Biochemist: The target is a HEAT repeat domain-containing protein from an unclassified Caulobacter, possibly just one domain: MVSPNAADLETLETLSDGKARNALALRLAESKTPRLAEVLIRMIGRPDLRNDRGTLVHALGHYDCSDHLNFLVDLVIDGGWEVAHEAFQIIDLIETVEGDDAERALASTTMALSKVDIEDWRRELFEDILDMFE

The starting binder is a nanobody, numbered sequentially along its chain: QVQLVETGGGLVQAGGSLRLSCAASGNISSFNVLGWYRQAPGKQRELVAAILSDGDTLYADSVQGRFTISRDNAKNAVYLQMNSLTPEDTAVYFCNAVRLSVTLRVRGPHYWGQGTQVTVSS

Computed backbone of the complex, before any changes:
């Protein structure tokens, strides 16, 4: 028999019902369930969940994401509207990062800002990220 | 106070190569991010290549595979090797150096060169 948290984490990764999955993710995040952050990061990267990740990203914000700055920046660069805005909400809470992470975030966001045909809302998020280095 | 000076620009035919150099008056090993930007007439300045403190490099899609950024800390210099040039590469190229804080929203110094013109003729 697995522990209640281990069973809940396994259920979270296997649930096909998006509403139930989102409710479980939020409950586990509000309880600060150990190892949920790693599970959420894995699920957010799954192609089959691509259009149903917003709540998972929101739930990730219950954890200290200072070690995940560039994962979150990549979500702002490549994610849809909800995912990008949820990711930025988490980025905005980070106060300190490893220097290598700051270097990469600055460079990748600066390059993304130079691309043609960026949506206005995405350009604003890039500019907000770059303001963190100014 | 650090000064950056670009050299190596000029006129080149399409398909040709140029090597840009950026000489720093201060110690470039103290900077976290070194980069080359370019600005074509009527366009926004864009980052085309960056080299990070660990030696990793990033390139804009438009130059990937054609441009190579490098640094030489002993010579206090940053370089941009530009191959297979096209008229769309025509721009003023600027060297940039950044020292970052690990505390976000605490500004570290950013330095810019004055630029060097690159013109690619068809």
């Amino acid at each position: 028999m697995v522990s209640p948290n281990a069973a809940d984490l396994e259920t979270l990764e296997t649930l096909s019902d998006g509403k139930a999955r989102n409710a479980l993710a939020l409950r586990l995040a509000e309880s600060k369930t150990p190892r949920l952050a790693e599970v959420l990061i894995r699920m957010i990267g799954r192609p089959d969940l691509r259009n149903d990740r917003g709540t998972l990203v929101h739930a990730l914000g219950h954890y200290d994401c200072s070690d995940h700055l560039n994962f979150l920046v990549d979500l702002v660069i490549d994610g849809g509207w909800e995912v990008a805005h949820e990711a930025f909400q988490i980025i905005d809470l980070i106060e300190t990062v490893e220097g290598d992470d700051a270097e990469r975030a600055l460079a990748s966001t600066t390059m993304a800002l130079s691309k043609v045909d960026i949506e206005d809302w995405r350009r604003e998020l890039f500019e907000d990220i770059l303001d963190m280095f100014e | 106070q650090v000064q950056l000076v670009e050299t190596g620009g000029g006129l080149v035919q399409a398909g040709g190569s140029l090597r840009l150099s950026c000489a720093a008056s201060g110690n470039i090993s103290s900077f976290n991010v070194l980069g080359w930007y370019r600005q074509a007439p009527g366009k926004q300045r864009e980052l085309v290549a960056a080299i990070l403190s660990d030696g990793d490099t990033l390139y804009a899609d438009s130059v990937q595979g054609r441009f190579t950024i490098s640094r030489d800390n002993a010579k206090n210099a940053v370089y941009l090797q530009m191959n297979s040039l096209t008229p769309e590469d025509t721009a003023v190229y600027f060297c940039n150096a950044v020292r970052l804080s690990v505390t976000l929203r605490v500004r570290g110094p950013h330095y810019w060169g004055q630029g060097t013109q690159v013109t690619v003729s068809s």

Where does it sit?

Structural biologist: On a largely acidic stretch of helices and loops from target Ile91 to Lys115, plus Met132 to Glu134. Nothing here has been made or assayed, so structures and binding effects are all predictions. Each step is compared with the parent, the best design so far, and is carried forward only if it ranks better.

Biochemist: Start with p.Leu58Trp+p.Val98Met. Leu58 in CDR2 packs against target Ala107, Ser108 and Met111, and Val98 in CDR3 against target Leu106.

Structural biologist: Predicted affinity is far lower, and the nanobody finds no reliable placement. Both replacements are larger and may crowd the helix, but neither can be blamed individually.

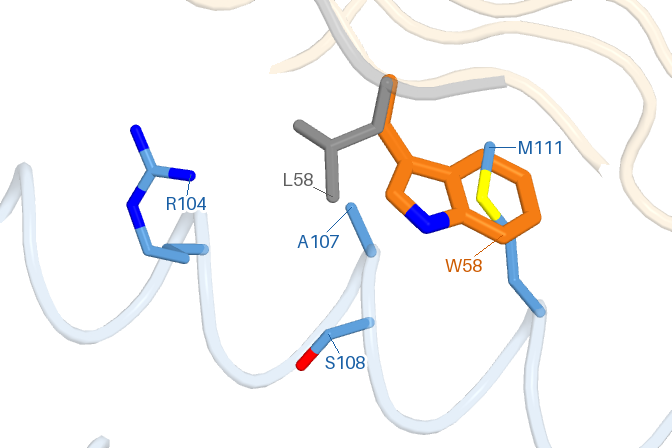
Substitution p.Leu58Trp, overlaid on the parent's pose near target Ala107, Ser108 and Met111, with the old side chain gray, the new orange and the target blue. Throughout, dashed lines are the polar contacts of just the one model drawn; the text follows the consensus of the predictions, so the two can differ.

Biochemist: What about p.Leu52Ile? This CDR2 leucine lies against target Glu103 and Arg104.

Structural biologist: It ranks worse. Ile52 keeps only Glu103, and binder Arg105 loses its hydrogen bonds to the target backbone at Asp92 and Ile94. Branching nearer the backbone probably suits this spot less well.

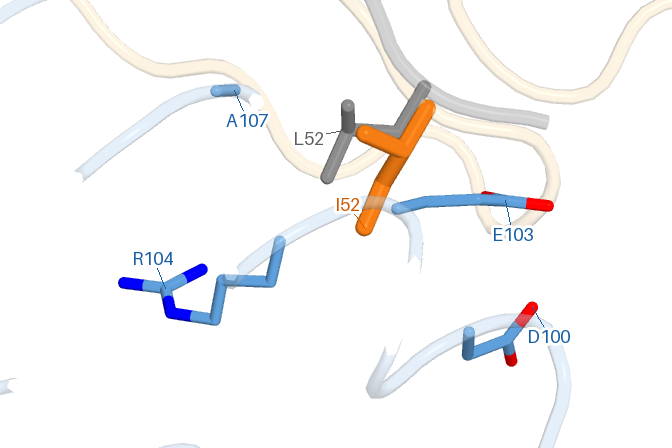
Substitution p.Leu52Ile beside target Glu103 and Arg104.

Biochemist: Now p.Arg105Gln, in CDR3. The arginine forms a salt bridge with target Asp92, hydrogen-bonds to the backbone of Asp92, Ile94 and Met132, and packs against Met132.

Structural biologist: The predicted effect is negative. Gln105 merely grazes Met132, and binder Leu100 and Leu104 lose some packing, though binder Arg107 gains a hydrogen bond to the backbone of target Glu134. Glutamine presumably lacks the necessary reach and charge.

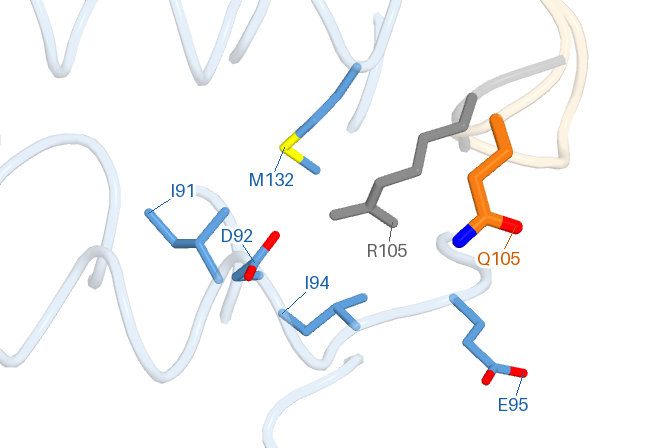
Substitution p.Arg105Gln near target Asp92, Ile94 and Met132.

Biochemist: And p.Leu58Val, at the leucine covering target Ala107, Ser108 and Met111?

Structural biologist: Predicted affinity is lower. Val58 reaches only Met111, suggesting that it covers the helix less well. New salt bridges, from binder Asp54 to target Arg104 and binder Asp61 to target Lys115, do not compensate.

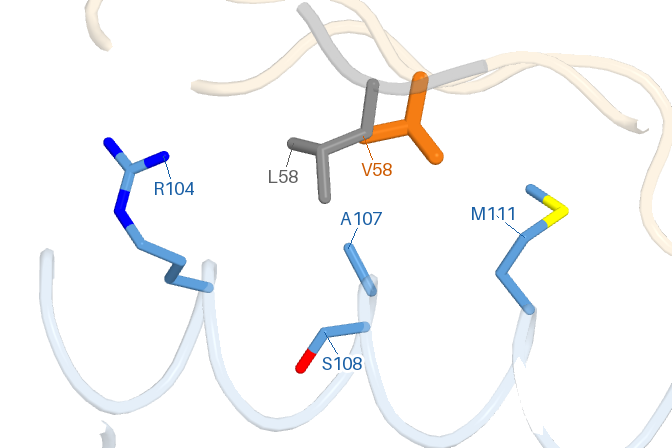
Substitution p.Leu58Val facing target Ala107, Ser108 and Met111.

Biochemist: Take p.Tyr59Gly+p.Leu100Phe. Tyr59 in CDR2 just brushes target Met111, while Leu100 in CDR3 nestles among target Ala102, Glu103, Leu106 and Phe133.

Structural biologist: The pair ranks far worse, with no dependable model of the complex. The phenylalanine may overfill its niche, or glycine may loosen the nanobody's backbone. This step cannot separate the two.

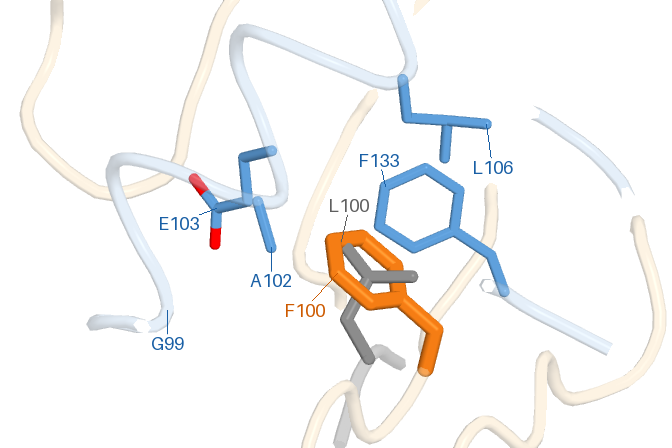
Substitution p.Leu100Phe among target Ala102, Glu103, Leu106 and Phe133.

Biochemist: How does p.Asn32Ala+p.His110Tyr fare? Asn32 in CDR1 packs and hydrogen-bonds with target Glu103; His110 in CDR3 hardly meets target Phe133.

Structural biologist: It ranks worse, and the nanobody shifts. Ala32 only skims target Gly99 and Asp100. Tyr110 packs against target Ala102, Leu106 and Phe133 and hydrogen-bonds to Ala102's backbone. Meanwhile, framework residues Tyr37 and Leu47 leave target Thr110, with Tyr37 moving to Glu103. The new contacts apparently do not repay the disruption, whichever substitution causes it.

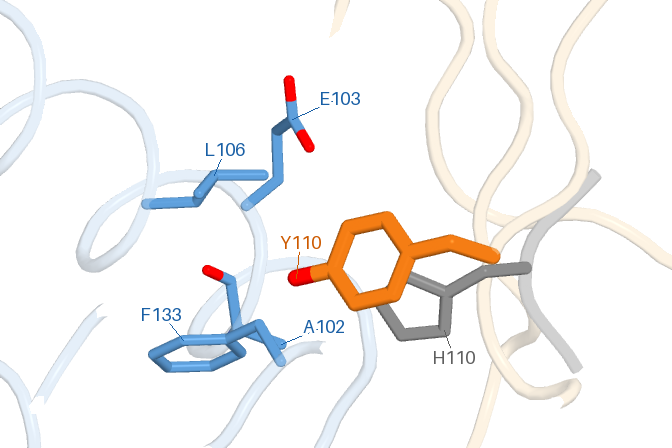
Substitution p.His110Tyr near target Ala102, Leu106 and Phe133, with the old binder overlaid on the new pose.

Biochemist: Consider p.Val102Thr+p.His110Phe, both in CDR3. Val102 shares a backbone hydrogen bond with target Val97, and His110 lightly touches target Phe133.

Structural biologist: Predicted affinity is higher, so this becomes the parent. Thr102 preserves the backbone bond, and Phe110 packs against target Leu106. A nonpolar ring plausibly suits that leucine, but neither substitution appears alone, so the credit belongs to the pair.

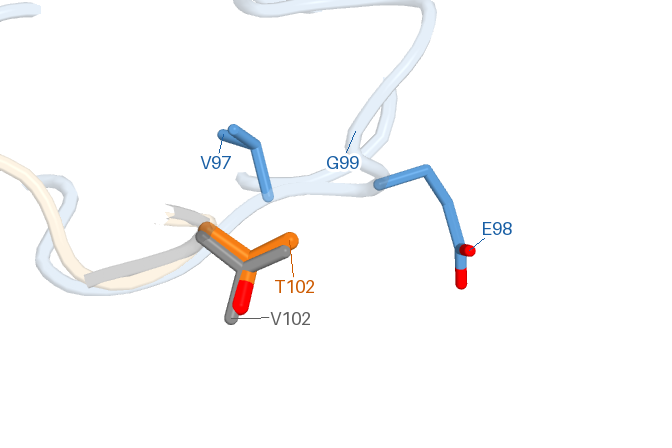
Substitution p.Val102Thr alongside target Val97, Glu98 and Gly99.

Biochemist: What does p.Arg105Asn do? The arginine still links target Asp92, Ile94 and Met132.

Structural biologist: Its predicted effect is negative. Asn105 retains the packing and backbone bond with Met132 but loses Asp92 and Ile94, and binder Leu47 slips off target Ala107. As with glutamine, a shorter, neutral side chain seems unable to span the site.

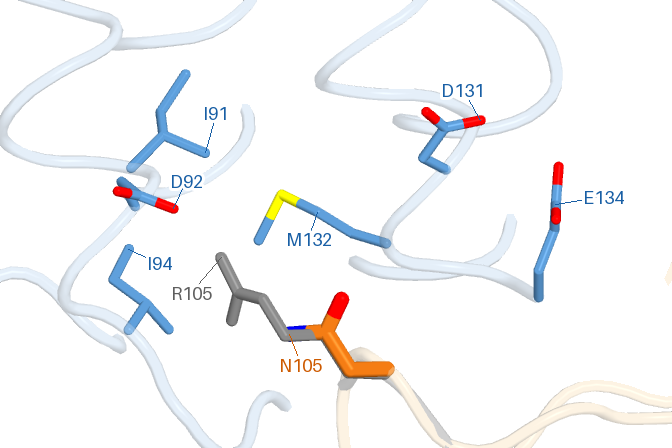
Substitution p.Arg105Asn near target Asp92, Ile94 and Met132.

Biochemist: Then p.Ala50Lys, where a CDR2 alanine makes glancing contact with target Ala107 and Met111?

Structural biologist: Predicted affinity is much lower, and no trustworthy pose emerges. A long, charged side chain probably cannot fit against this nonpolar part of the helix, however acidic the target is overall.

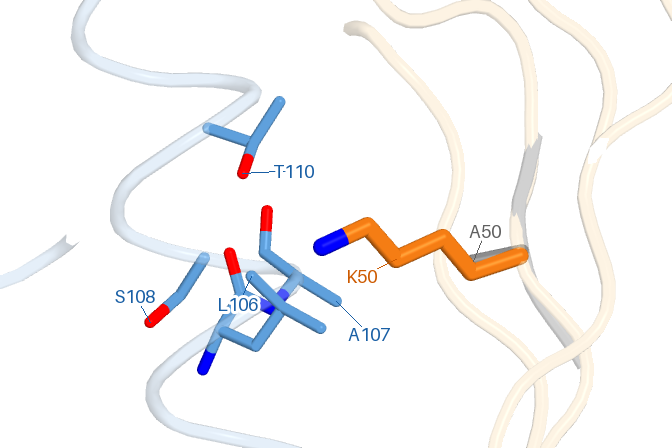
Substitution p.Ala50Lys, overlaid on the parent's pose near target Leu106, Ala107 and Thr110.

Biochemist: And p.Tyr59Leu, at the tyrosine brushing target Met111?

Structural biologist: The predicted effect is about neutral, so the parent stays. Leu59 makes similarly faint contact, suggesting that the ring contributes little. Elsewhere, binder Ser53 gains a hydrogen bond to target Asp100, while binder Phe110 leaves target Leu106.

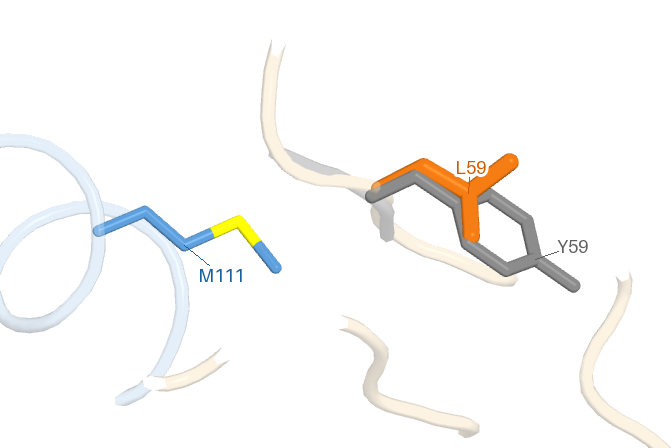
Substitution p.Tyr59Leu next to target Met111.

Biochemist: What of p.Leu58Ile? Leucine here rests on target Ala107, Ser108 and Met111.

Structural biologist: That ranks worse. Like valine, isoleucine keeps only Met111. Since it matches leucine in size, shape probably matters here, with both replacements branching at the beta carbon.

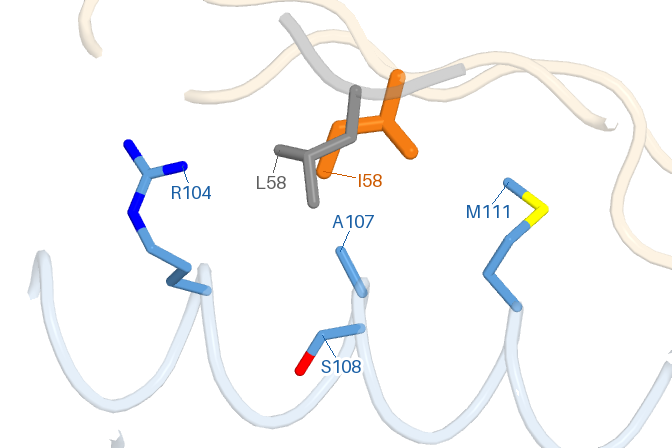
Substitution p.Leu58Ile facing target Ala107, Ser108 and Met111.

Biochemist: Next is p.Ser101Trp, at a CDR3 serine that scarcely touches target Ala102.

Structural biologist: Predicted affinity is lower. Trp101 finds no lasting partner. Binder Ser53 gains a hydrogen bond to target Asp100, but binder Leu47 and Phe110 lose target Ala107 and Leu106, respectively. The bulk may disturb the loop while offering nothing in return.

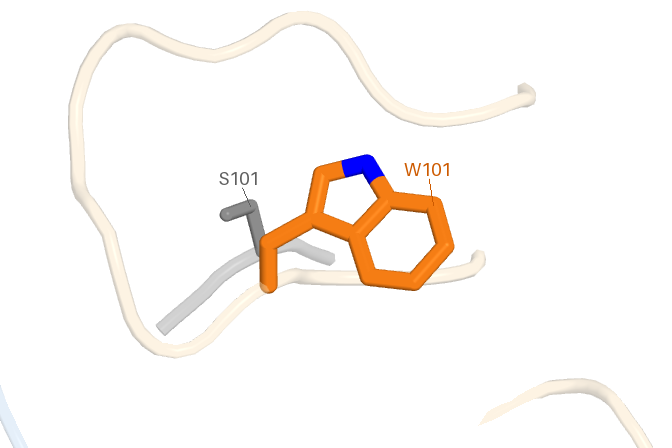
Substitution p.Ser101Trp, with no target residue near enough to draw.

Biochemist: How about p.Asp54Asn? This CDR2 aspartate sits close to target Asp100, another negative charge.

Structural biologist: The predicted effect is positive, and the substitution joins the parent. Asn54 hydrogen-bonds to Asp100. The amide likely helps by removing repulsion and supplying a hydrogen-bond donor at nearly the same size.

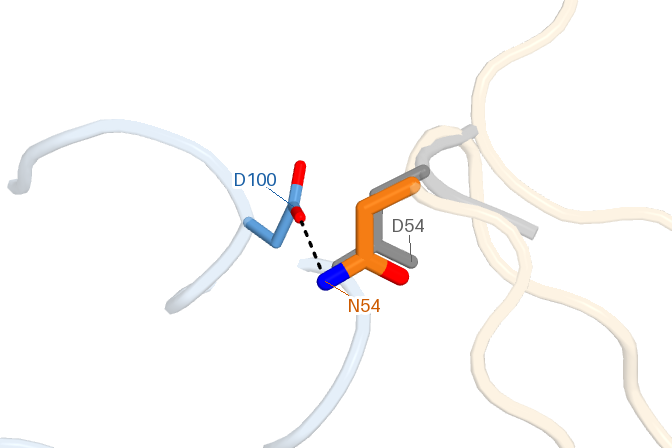
Substitution p.Asp54Asn opposite target Asp100.

Biochemist: And p.Leu52Ala, at the leucine against target Glu103 and Arg104?

Structural biologist: It ranks far worse and yields no convincing placement. Alanine is probably too small to pack against the carbon stems of those charged side chains.

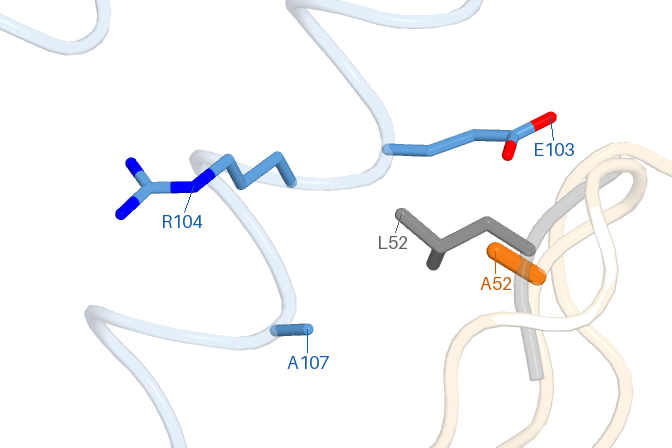
Substitution p.Leu52Ala beside target Glu103 and Arg104.

Biochemist: Take p.Leu104Ile. This CDR3 leucine packs among target Ile94, Glu95, Val97 and Met132, with a backbone hydrogen bond to Glu95.

Structural biologist: Predicted affinity is lower. Ile104 keeps all those interactions, so the contacts do not explain the loss.

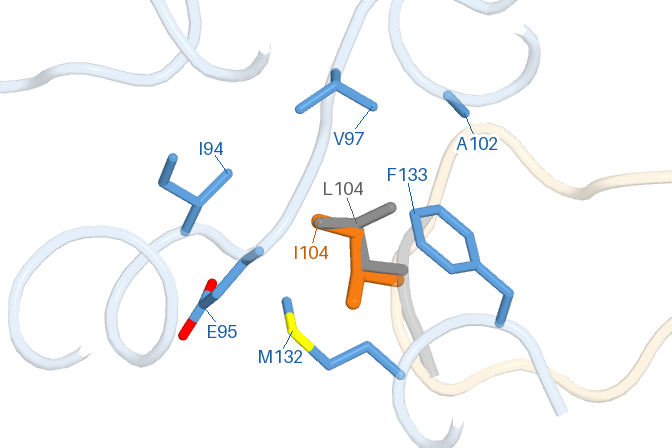
Substitution p.Leu104Ile among target Ile94, Glu95, Val97 and Met132.

Biochemist: What happens with p.Leu52Tyr+p.Thr102Leu? Leu52 rests on target Glu103 and Arg104, and Thr102 pairs its backbone with target Val97.

Structural biologist: The predicted effect is strongly negative, leaving the pose uncertain. Tyrosine may be too bulky, which would fit a need for leucine's particular shape at binder position 52, but Leu102 could also be responsible.

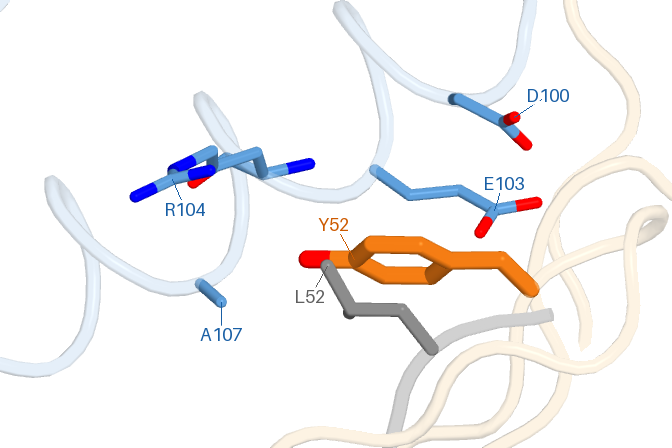
Substitution p.Leu52Tyr near target Asp100, Glu103 and Arg104.

Biochemist: Now p.Gly108Asn, where a CDR3 glycine only grazes target Phe133.

Structural biologist: This ranks better and becomes the parent. Asn108 hydrogen-bonds to the backbone of Phe133. Binder Arg105 adds packing against target Asp92 and a hydrogen bond to the backbone of target Ile91, although binder Thr103 and Arg107 lose target Thr96 and Glu134, respectively. The amide probably helps secure the loop at the target's C-terminus.

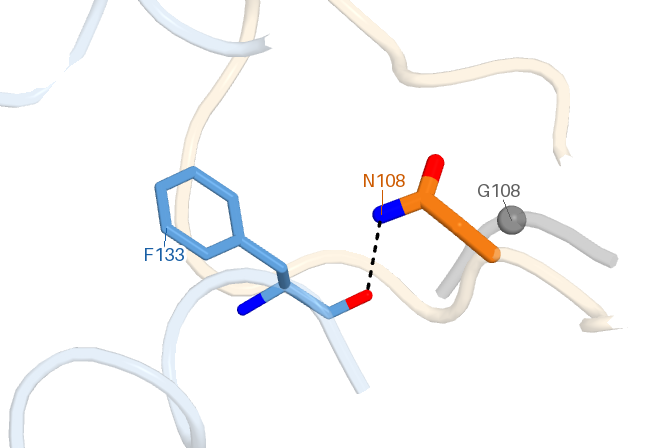
Substitution p.Gly108Asn next to target Phe133.

Biochemist: And p.Ser101Thr+p.Asn108Ser? Ser101 lies lightly against target Ala102, and Asn108 bonds to the backbone of target Phe133.

Structural biologist: Predicted affinity is far lower. Thr101 remains marginal, while Ser108 bonds to Phe133 through its own backbone instead. Binder Leu104 and Arg107 even gain packing, against target Phe133 and Glu134, respectively. Losing the amide may matter, but the contacts do not explain so large a drop, and either substitution could contribute.

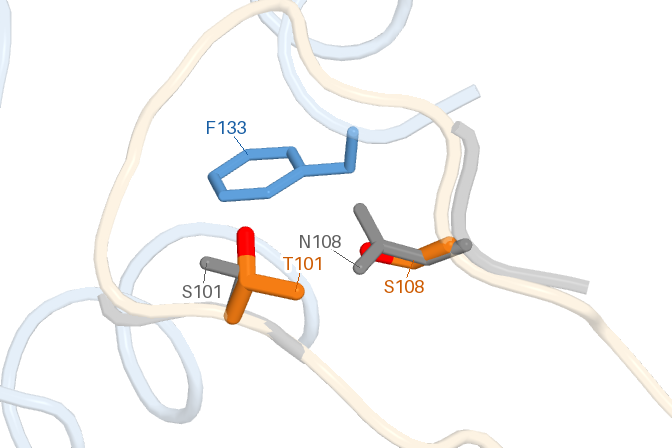
Substitutions p.Ser101Thr+p.Asn108Ser, with target Phe133 drawn.

Biochemist: Which design comes out best overall?

Structural biologist: The one carrying p.Asp54Asn+p.Val102Thr+p.Gly108Asn+p.His110Phe. It ranks far better than the start, with a confidently predicted interface: QVQLVETGGGLVQAGGSLRLSCAASGNISSFNVLGWYRQAPGKQRELVAAILSNGDTLYADSVQGRFTISRDNAKNAVYLQMNSLTPEDTAVYFCNAVRLSTTLRVRNPFYWGQGTQVTVSS

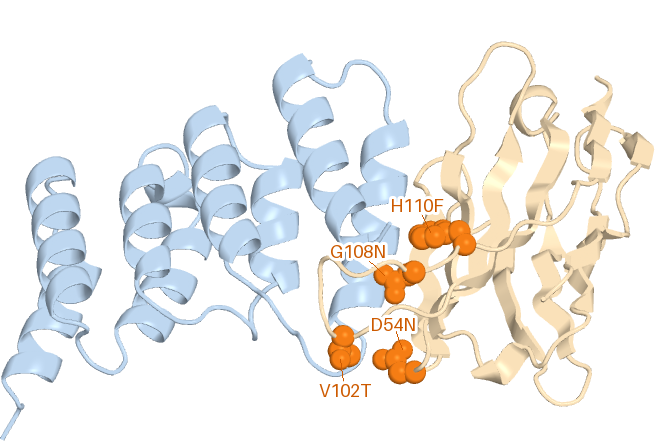
The whole final complex, with the target pale blue, the binder pale orange and the side chains that differ from the start as orange spheres.

Biochemist: So what does this target want from a binder?

Structural biologist: The predictions favor well-fitted nonpolar packing along its helix and hydrogen-bond donors for its acids and exposed backbone. In CDR2, they favor Leu52 against target Glu103 and Arg104, Leu58 against target Met111, a small residue at position 50, and neutral Asn54 facing target Asp100.

In CDR3, they favor Leu104 among target Ile94, Val97 and Met132, long, positive Arg105 at target Asp92, and Asn108 at the backbone of target Phe133. Binder Thr102 and Phe110 are supported as a pair. Binder Asn32 at target Glu103 and binder Leu100 by target Leu106 also carry the modelled interface, though neither is changed alone.

The predictions argue against beta-branched replacements for the leucines at binder positions 52, 58 and 104, and against shrinking Leu52. They also disfavor lysine at 50, an acid at 54, tryptophan at 101 and a neutral amide at 105.